The target is subunit IIB of a cellobiose PTS transporter from Aerococcus, part of a bacterial sugar uptake system. The site of interest combines a short strand and its flanking loops with the helix and tail at the C-terminal end of the chain shown.

Target sequence: MKKVLIVCAGGMSSSLVAKKATALFQTAGKAIEVNATSVYAGQKAIEDDQFDLYLVSPQTRMFFDQLAKFANRMHKPIAKIPPQAYVPLPRQTQMLADLIEVHLENR

The binder is a nanobody (VHH), which starts as: QVQLVETGGGLVQPGGSLRLSCTASGFPFWIYAMNWVRQAPGKGLEWLSGISYLSDEISYADSVKGRFTISRDNAKNTLYLQMNSLQPDDTAVYFCARPESAQNSLGLEGTDYWGQGTQVTVSS

Predicted complex (target, then binder):
């Protein structure tokens, strides 16, 4: 099981984006789970080395450099989610899934 | 299959301008940082410029800073290099390059795929 964490501003849309991506992977038979959390909790999760990939939502992009320092120290990939992929609709969820898989494959 | 095709090279007089294009296919272009590199006759590879996939990080080698402008259009799977104030020292084959990993950002390290290149010749 690969574990992916989205660092976001919070709210119900971020949880839905994570749930839709997880459901897409489950339907495809891929052992990938996507969760979402706040910036503060996300930084702690990176420091605790709990996930295989970290993603930064469009609303929290200003924190990317800070979070990337921690992820790089732990040798874990981190990437920004473009706004076009941060919508819980089928095509946009597929975009997010593609982003996730590329970064999980490329370590 | 990953393909990168450079176009727009040619012969130009000193002080002239050219715009290079690189069309990508066979991979999700919008996820990867992209770079321009060149190889002058009898020389090694020289990194010129790179651009992140969101175009929010752009870098240039000192040798081209202020004269060259990198850009991309993810909807068209195309990378660009606008070259102004060209000098004979800019004569080279120009390549676009994609890193091996989407985590690799800018530079030659970890470069995985190259185009065939396009010749730029700056001469009177």
């Amino acid at each position: 099981m690969k574990k992916v964490l989205i660092v976001c501003a919070g709210g119900m849309s971020s949880s839905l984006v994570a749930k839709k991506a997880t459901a897409l992977f489950q339907t495809a038979g891929k052992a990938i789970e996507v969760n979402a959390t706040s910036v503060y909790a996300g930084q702690k999760a990176i420091e605790d080395d709990q996930f295989d990939l970290y993603l930064v939502s469009p609303q929290t992009r200003m924190f990317f450099d800070q979070l990337a320092k921690f992820a790089n120290r732990m040798h874990k990939p981190i990437a920004k989610i473009p706004p076009q992929a941060y919508v819980p609709l089928p095509r946009q969820t597929q975009m997010l899934a593609d982003l996730i898989e590329v970064h999980l494959e490329n370590r | 299959q990953v393909q990168l095709v450079e176009t727009g090279g040619g012969l130009v007089q000193p002080g002239g301008s050219l715009r290079l294009s690189c069309t990508a296919s066979g991979f999700p272009f919008w996820i990867y940082a992209m770079n321009w590199v060149r190889q002058a006759p009898g020389k090694g590879l020289e990194w010129l410029s790179g651009i992140s996939y969101l175009s929010d990080e752009i870098s240039y080698a000192d040798s081209v800073k202020g004269r060259f402008t990198i850009s991309r259009d993810n909807a068209k799977n195309t990378l660009y290099l606008q070259m102004n104030s060209l000098q004979p020292d800019d004569t080279a084959v120009y390549f676009c390059a994609r890193p091996e990993s989407a985590q690799n950002s800018l530079g030659l390290e970890g470069t995985d795929y190259w185009g065939q290149g396009t010749q730029v010749t700056v001469s009177s």

Every effect described here rests on a computed score for a predicted complex, so neither structures nor outcomes are measured. Residues are numbered sequentially along each chain, not by an antibody scheme. Each step makes one or two swaps in the parent sequence, the best design up to that point.

Step 1 is Asn104Gly, which removes a side chain from CDR3. The starting design has no reliable placement on the target, so the asparagine has no contacts to describe. The variant is superior by the score and becomes the parent sequence. Gly104 makes no consistent contact itself, but glycine permits unusual backbone angles and may help the loop position its other residues.

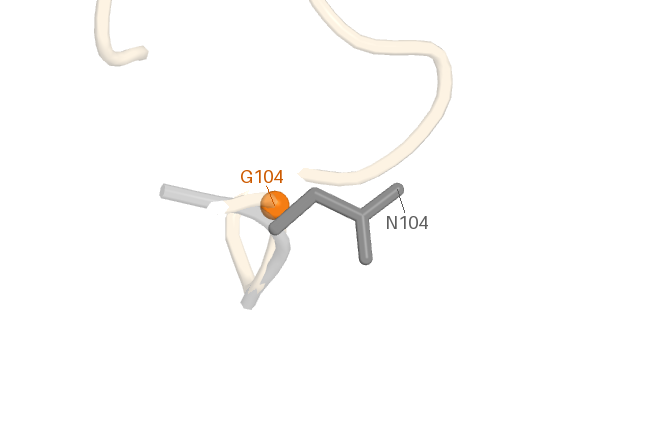
Asn104Gly, with the old side chain in gray and the new residue in orange; target residues, blue in these close-ups, are too distant to appear here. Here and below, any dashes link polar atoms that lie close in one sampled model; a bond that most other predictions lack is treated as absent in the text.

Step 2 pairs Glu100Trp with Gln103Thr in CDR3. Glu100 only grazes target Arg107, whereas Gln103 rests against target Pro77 and His103 and hydrogen-bonds to that histidine and the backbone of Ile78. By the score, the pair is far inferior, and the binder can no longer be placed with confidence. Threonine probably lacks glutamine's reach, though the bulky tryptophan may also contribute.

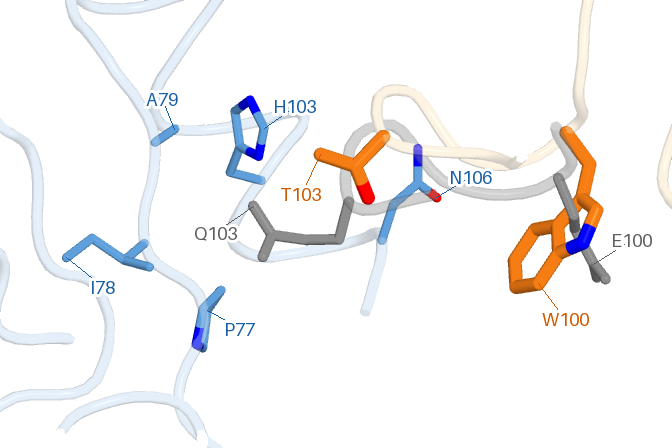
Gln103Thr and Glu100Trp, with target Pro77, Ile78, His103 and Asn106.

Step 3, Glu100Lys, reverses the charge of the residue that brushes target Arg107. The result is inferior to the parent sequence. Lys100 lightly touches target Asn106 instead, and binder Ser101 gains a hydrogen bond to the Asn106 backbone. A positive charge may be unwelcome near the arginine, and an added hydrogen bond evidently does not guarantee a better design.

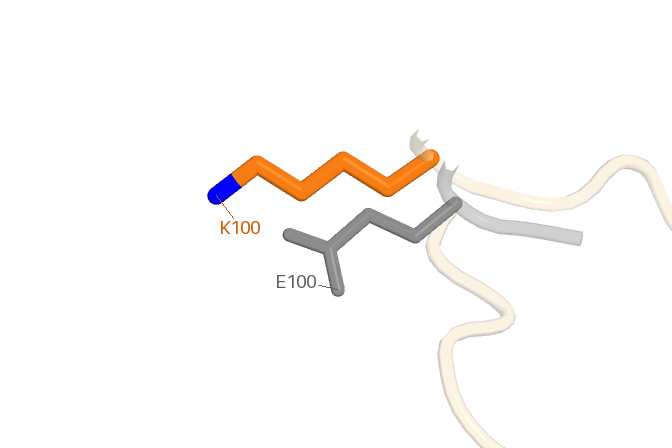
Glu100Lys, with no target residue near enough to draw.

Step 4 combines Ile31Phe in CDR1 with Ser101Met in CDR3. Ile31 lies against Leu99 and Val102 on the target helix, while Ser101 hydrogen-bonds to target Asn106. This variant is far inferior by the score and has no dependable pose. The phenyl ring may crowd the helix, or the serine hydroxyl may be missed; the two effects cannot be separated.

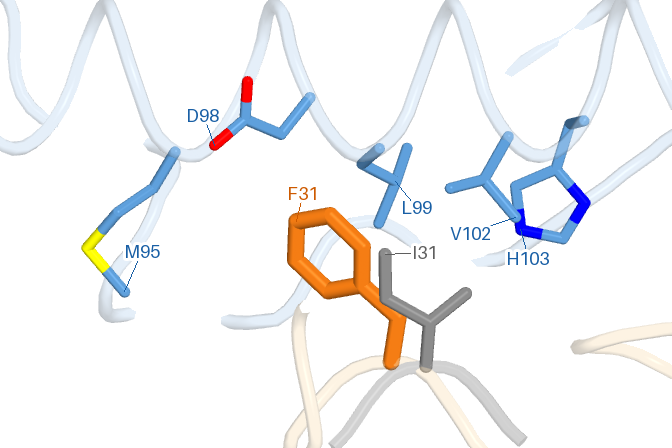
Ile31Phe, with target Met95, Leu99, Val102 and His103.

Step 5 makes Ser101Asn alone, exchanging the serine that bonds to target Asn106 for a somewhat longer amide. The score rates it far inferior, and the binding mode becomes uncertain. Polarity alone is apparently not enough: in this version of the loop, asparagine may hold its bonding groups in an unsuitable place.

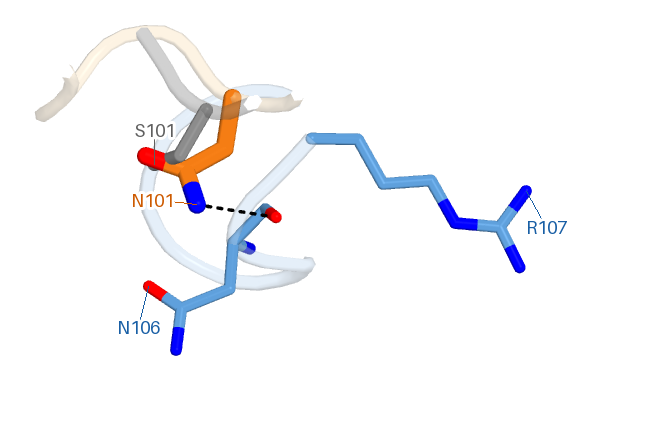
Ser101Asn, with target Asn106 and Arg107.

Step 6 tries Ser101Arg with Gln103Leu, changing both the partner of target Asn106 and the glutamine that bridges target Ile78 and His103. The outcome is far inferior, with no trustworthy pose. Leucine's side chain cannot form glutamine's hydrogen bonds, and arginine brings a long, positive side chain near target Arg107. Either could be responsible.

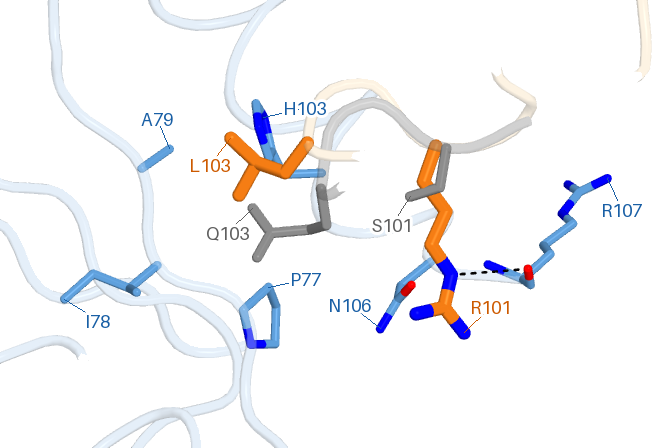
Gln103Leu and Ser101Arg, with target Pro77, Ile78, His103, Asn106 and Arg107.

Step 7 joins Ile31Val in CDR1 to Tyr53Asp in CDR2. The isoleucine contacts target Leu99 and Val102, and the tyrosine hydrogen-bonds to the backbone of target Lys80. The design is far inferior by the score and finds no settled position. Valine offers the helix less hydrophobic surface, while aspartate is probably too short to reach the strand as tyrosine does.

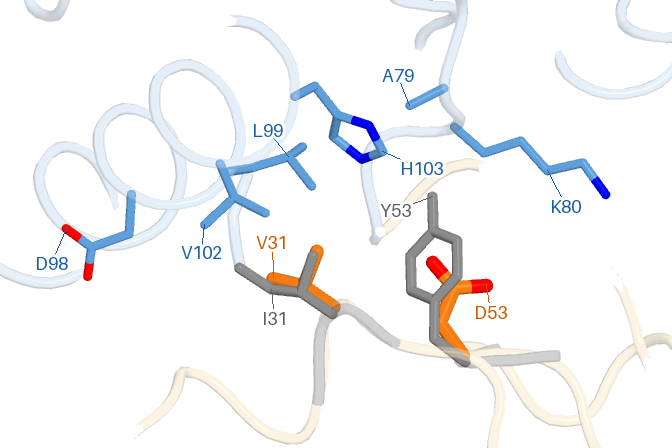
Ile31Val and Tyr53Asp, with target Lys80, Leu99 and Val102.

Step 8 introduces Ala33Ser in CDR1 and Ser105Gly in CDR3, at positions with no persistent target contact. The pair proves superior, and both swaps enter the parent sequence. Neither new residue engages the target steadily, but binder Tyr53 now also leans on target Pro82. This suggests an indirect adjustment of the loops, which could come from either swap or both.

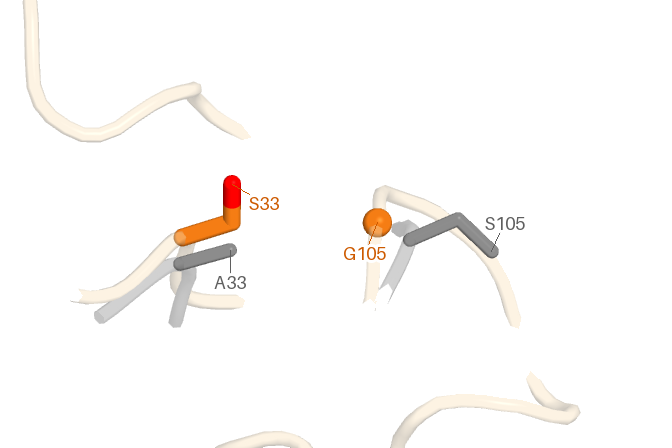
Ala33Ser and Ser105Gly, with no target residue within drawing range.

Step 9 makes Arg98Tyr and Ser101Asn in CDR3. Binder Arg98 has no regular contact with the target, and Ser101 in this parent sequence sits against target Arg107. By the score, the variant is inferior. Tyr98 gains no steady contact, Asn101 lies against target Asn106, and binder Tyr53 loses its packing with target Pro82. A change in CDR3 thus seems able to shift how CDR2 meets the target.

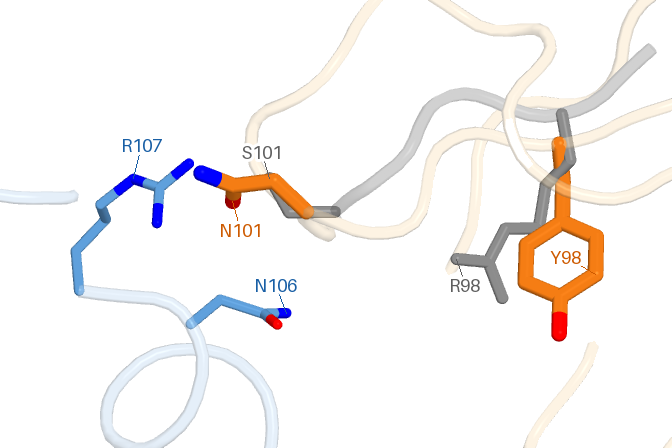
Ser101Asn and Arg98Tyr, with target Asn106 and Arg107.

Step 10 takes Gln103Thr on its own, replacing the glutamine that touches target Pro77 and bonds to His103 and the Ile78 backbone. It is far inferior by the score, and no reliable pose remains. Here the cost belongs to a single swap. The likely reason is that glutamine's long, amide-tipped side chain links the target's strand and helix in a way that short, branched threonine cannot.

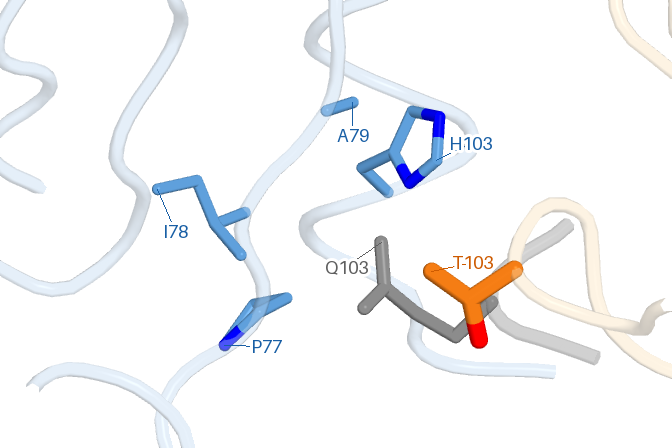
Gln103Thr, with target Pro77, Ile78, Ala79 and His103.

Step 11 changes neighbors in CDR1 through Ile31Thr and Tyr32Leu. Ile31 covers target Leu99 and Val102, while Tyr32 lies against target Arg107 and hydrogen-bonds to its backbone. The combination comes out far inferior, with its placement unresolved. Threonine would put a hydroxyl on a hydrophobic patch, and leucine has neither tyrosine's ring nor its hydroxyl, so both are plausible causes.

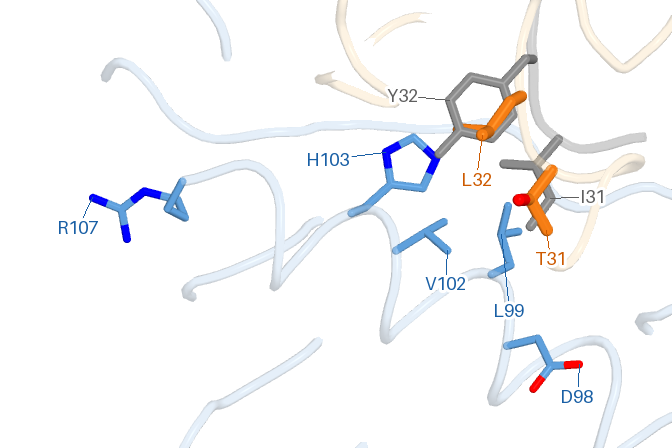
Ile31Thr and Tyr32Leu, with target Leu99, Val102 and Arg107.

Step 12 pairs Trp30Ile in CDR1 with Gln103Pro in CDR3. The tryptophan spans target Pro82 and Met95, and the glutamine contacts target Pro77, Ile78 and His103. The score finds this design far inferior, and no convincing pose emerges. Proline removes the side-chain amide and constrains the loop, while isoleucine offers less surface than tryptophan. Since changing Gln103 alone can be so costly, this says little about Trp30.

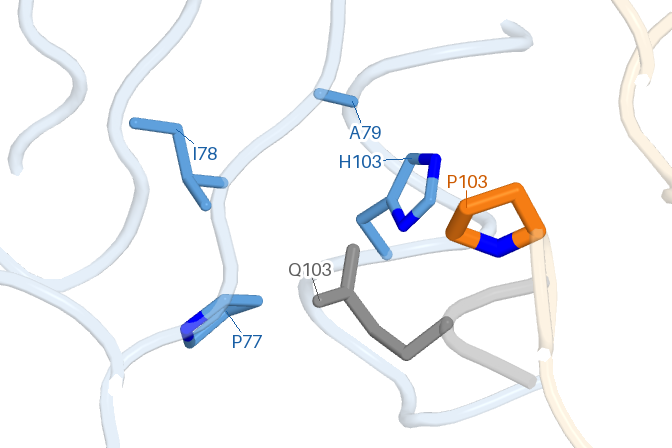
Gln103Pro laid onto the parent sequence's pose, with target Pro77, Ile78, Ala79 and His103.

Step 13 removes two hydroxyls through Tyr32Phe and Tyr53Phe. Tyr32 bonds to the backbone of target Arg107 and Tyr53 to that of target Lys80; each also rests against its partner, and Tyr53 against Pro82 as well. The variant is far inferior by the score and cannot be positioned reliably. Because the rings are retained, at least one of the hydroxyls appears important, probably for its bond to the target backbone.

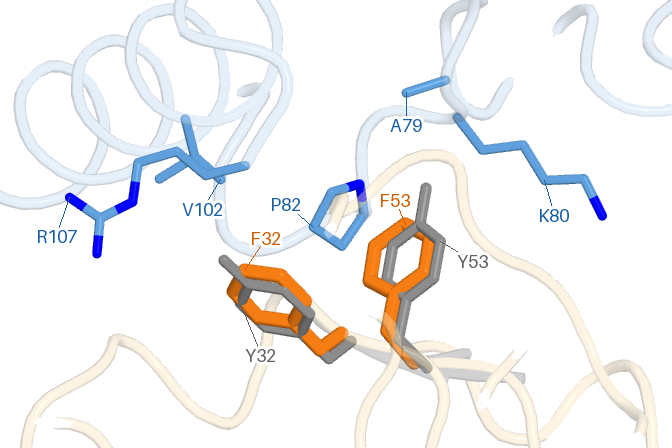
Tyr53Phe and Tyr32Phe, with target Lys80, Pro82, Val102 and Arg107.

Step 14 uses Ile31Tyr to enlarge the residue on target Leu99 and Val102, and Glu100Asp to shorten the one that skims target Arg107. The result is far inferior, without a well-defined pose. Given how little Glu100 touches, crowding of the helix by tyrosine is the more natural explanation, although aspartate cannot be ruled out.

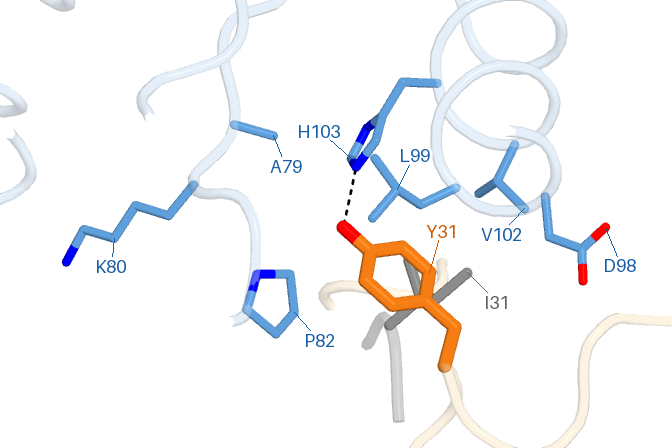
Ile31Tyr, with target Lys80, Pro82, Leu99, Val102 and His103.

Step 15 takes two negative charges out of CDR3 with Glu100Ser and Asp112Ala. Glu100 has only its glancing contact with target Arg107, and Asp112 has no lasting contact. This design is superior by the score and becomes the parent sequence. Ser100 still just brushes Arg107, and Ala112 makes no steady contact, so the contacts do not explain the gain. Loop shape or overall charge may be involved.

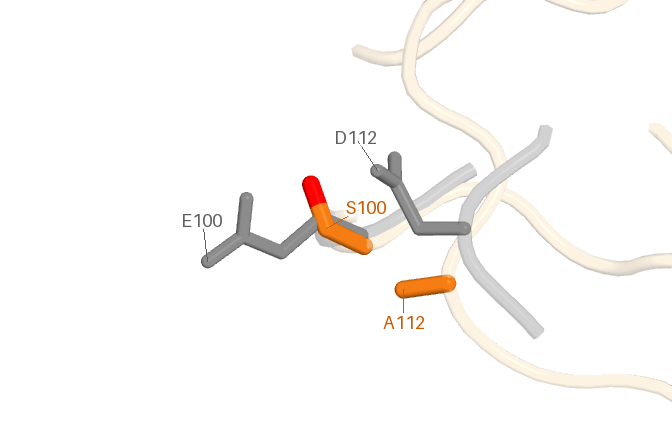
Glu100Ser and Asp112Ala, with no target residue close enough to show.

Step 16 combines Ser101His with Gln103Ser. Ser101 now only grazes target Asn106 and Arg107, while Gln103 keeps its contacts with target Pro77, Ile78 and His103. The score rates the pair inferior. His101 settles against target Asn106 and bonds to its backbone, but binder Ser103 retains just a faint contact with target His103. The new interaction at the tail probably fails to repay the loss of the glutamine's bonds.

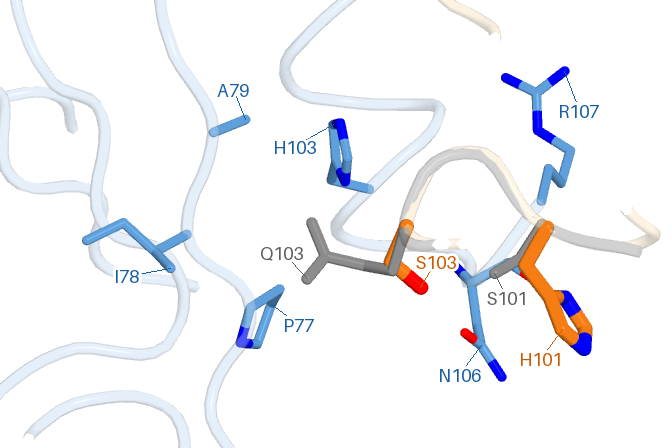
Gln103Ser and Ser101His, with target Pro77, Ile78, His103, Asn106 and Arg107.

The best design of the series is the one from step 15, carrying Ala33Ser, Glu100Ser, Asn104Gly, Ser105Gly and Asp112Ala. It is far superior to the start by the score, and its interface is predicted with confidence.

Final sequence: QVQLVETGGGLVQPGGSLRLSCTASGFPFWIYSMNWVRQAPGKGLEWLSGISYLSDEISYADSVKGRFTISRDNAKNTLYLQMNSLQPDDTAVYFCARPSSAQGGLGLEGTAYWGQGTQVTVSS

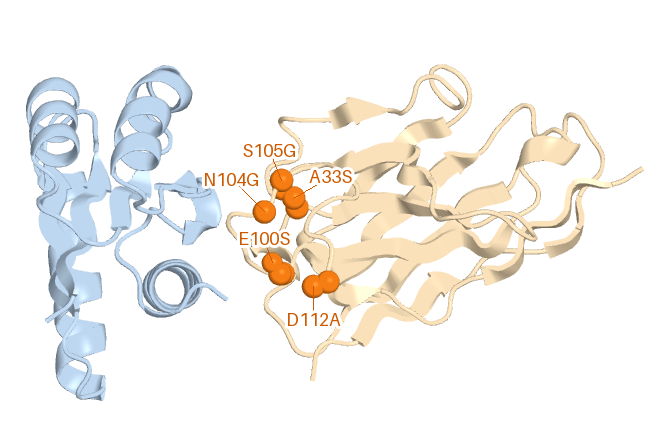
The whole final complex, with the target in pale blue, the binder in pale orange and the side chains that differ from the start as orange spheres.

Against this target, the predictions favor hydrophobic cover for the helix together with hydrogen bonds to the backbone of the strand and tail. In CDR1, that means broad, aromatic Trp30 on target Pro82 and Met95, aliphatic Ile31 on target Leu99 and Val102, and Tyr32 lying against target Val102 and Arg107 while bonding to the arginine's backbone. In CDR2, Tyr53 bonds to the backbone of target Lys80 and, with Leu54, covers Lys80 and Pro82, while acidic Asp56 forms salt bridges with target Arg61 and Lys80. In CDR3, Ala102 pairs backbone to backbone with target Arg107, and Gln103 supplies the long amide that links target Ile78 and His103. Among these, only Gln103 is tested by a single swap; Trp30, Ile31 and the tyrosines change only in pairs, and Leu54, Asp56 and Ala102 are never varied.

The predictions disfavor shortening binder Gln103 or removing its amide, stripping the hydroxyls from both tyrosines, and placing lysine at binder position 100. Every variant that replaces Trp30, Ile31 or Ser101 is also inferior. What they favor is keeping those side chains and using small residues, such as glycine, serine and alanine, at the supporting binder positions 33, 100, 104, 105 and 112, which touch the target little or not at all.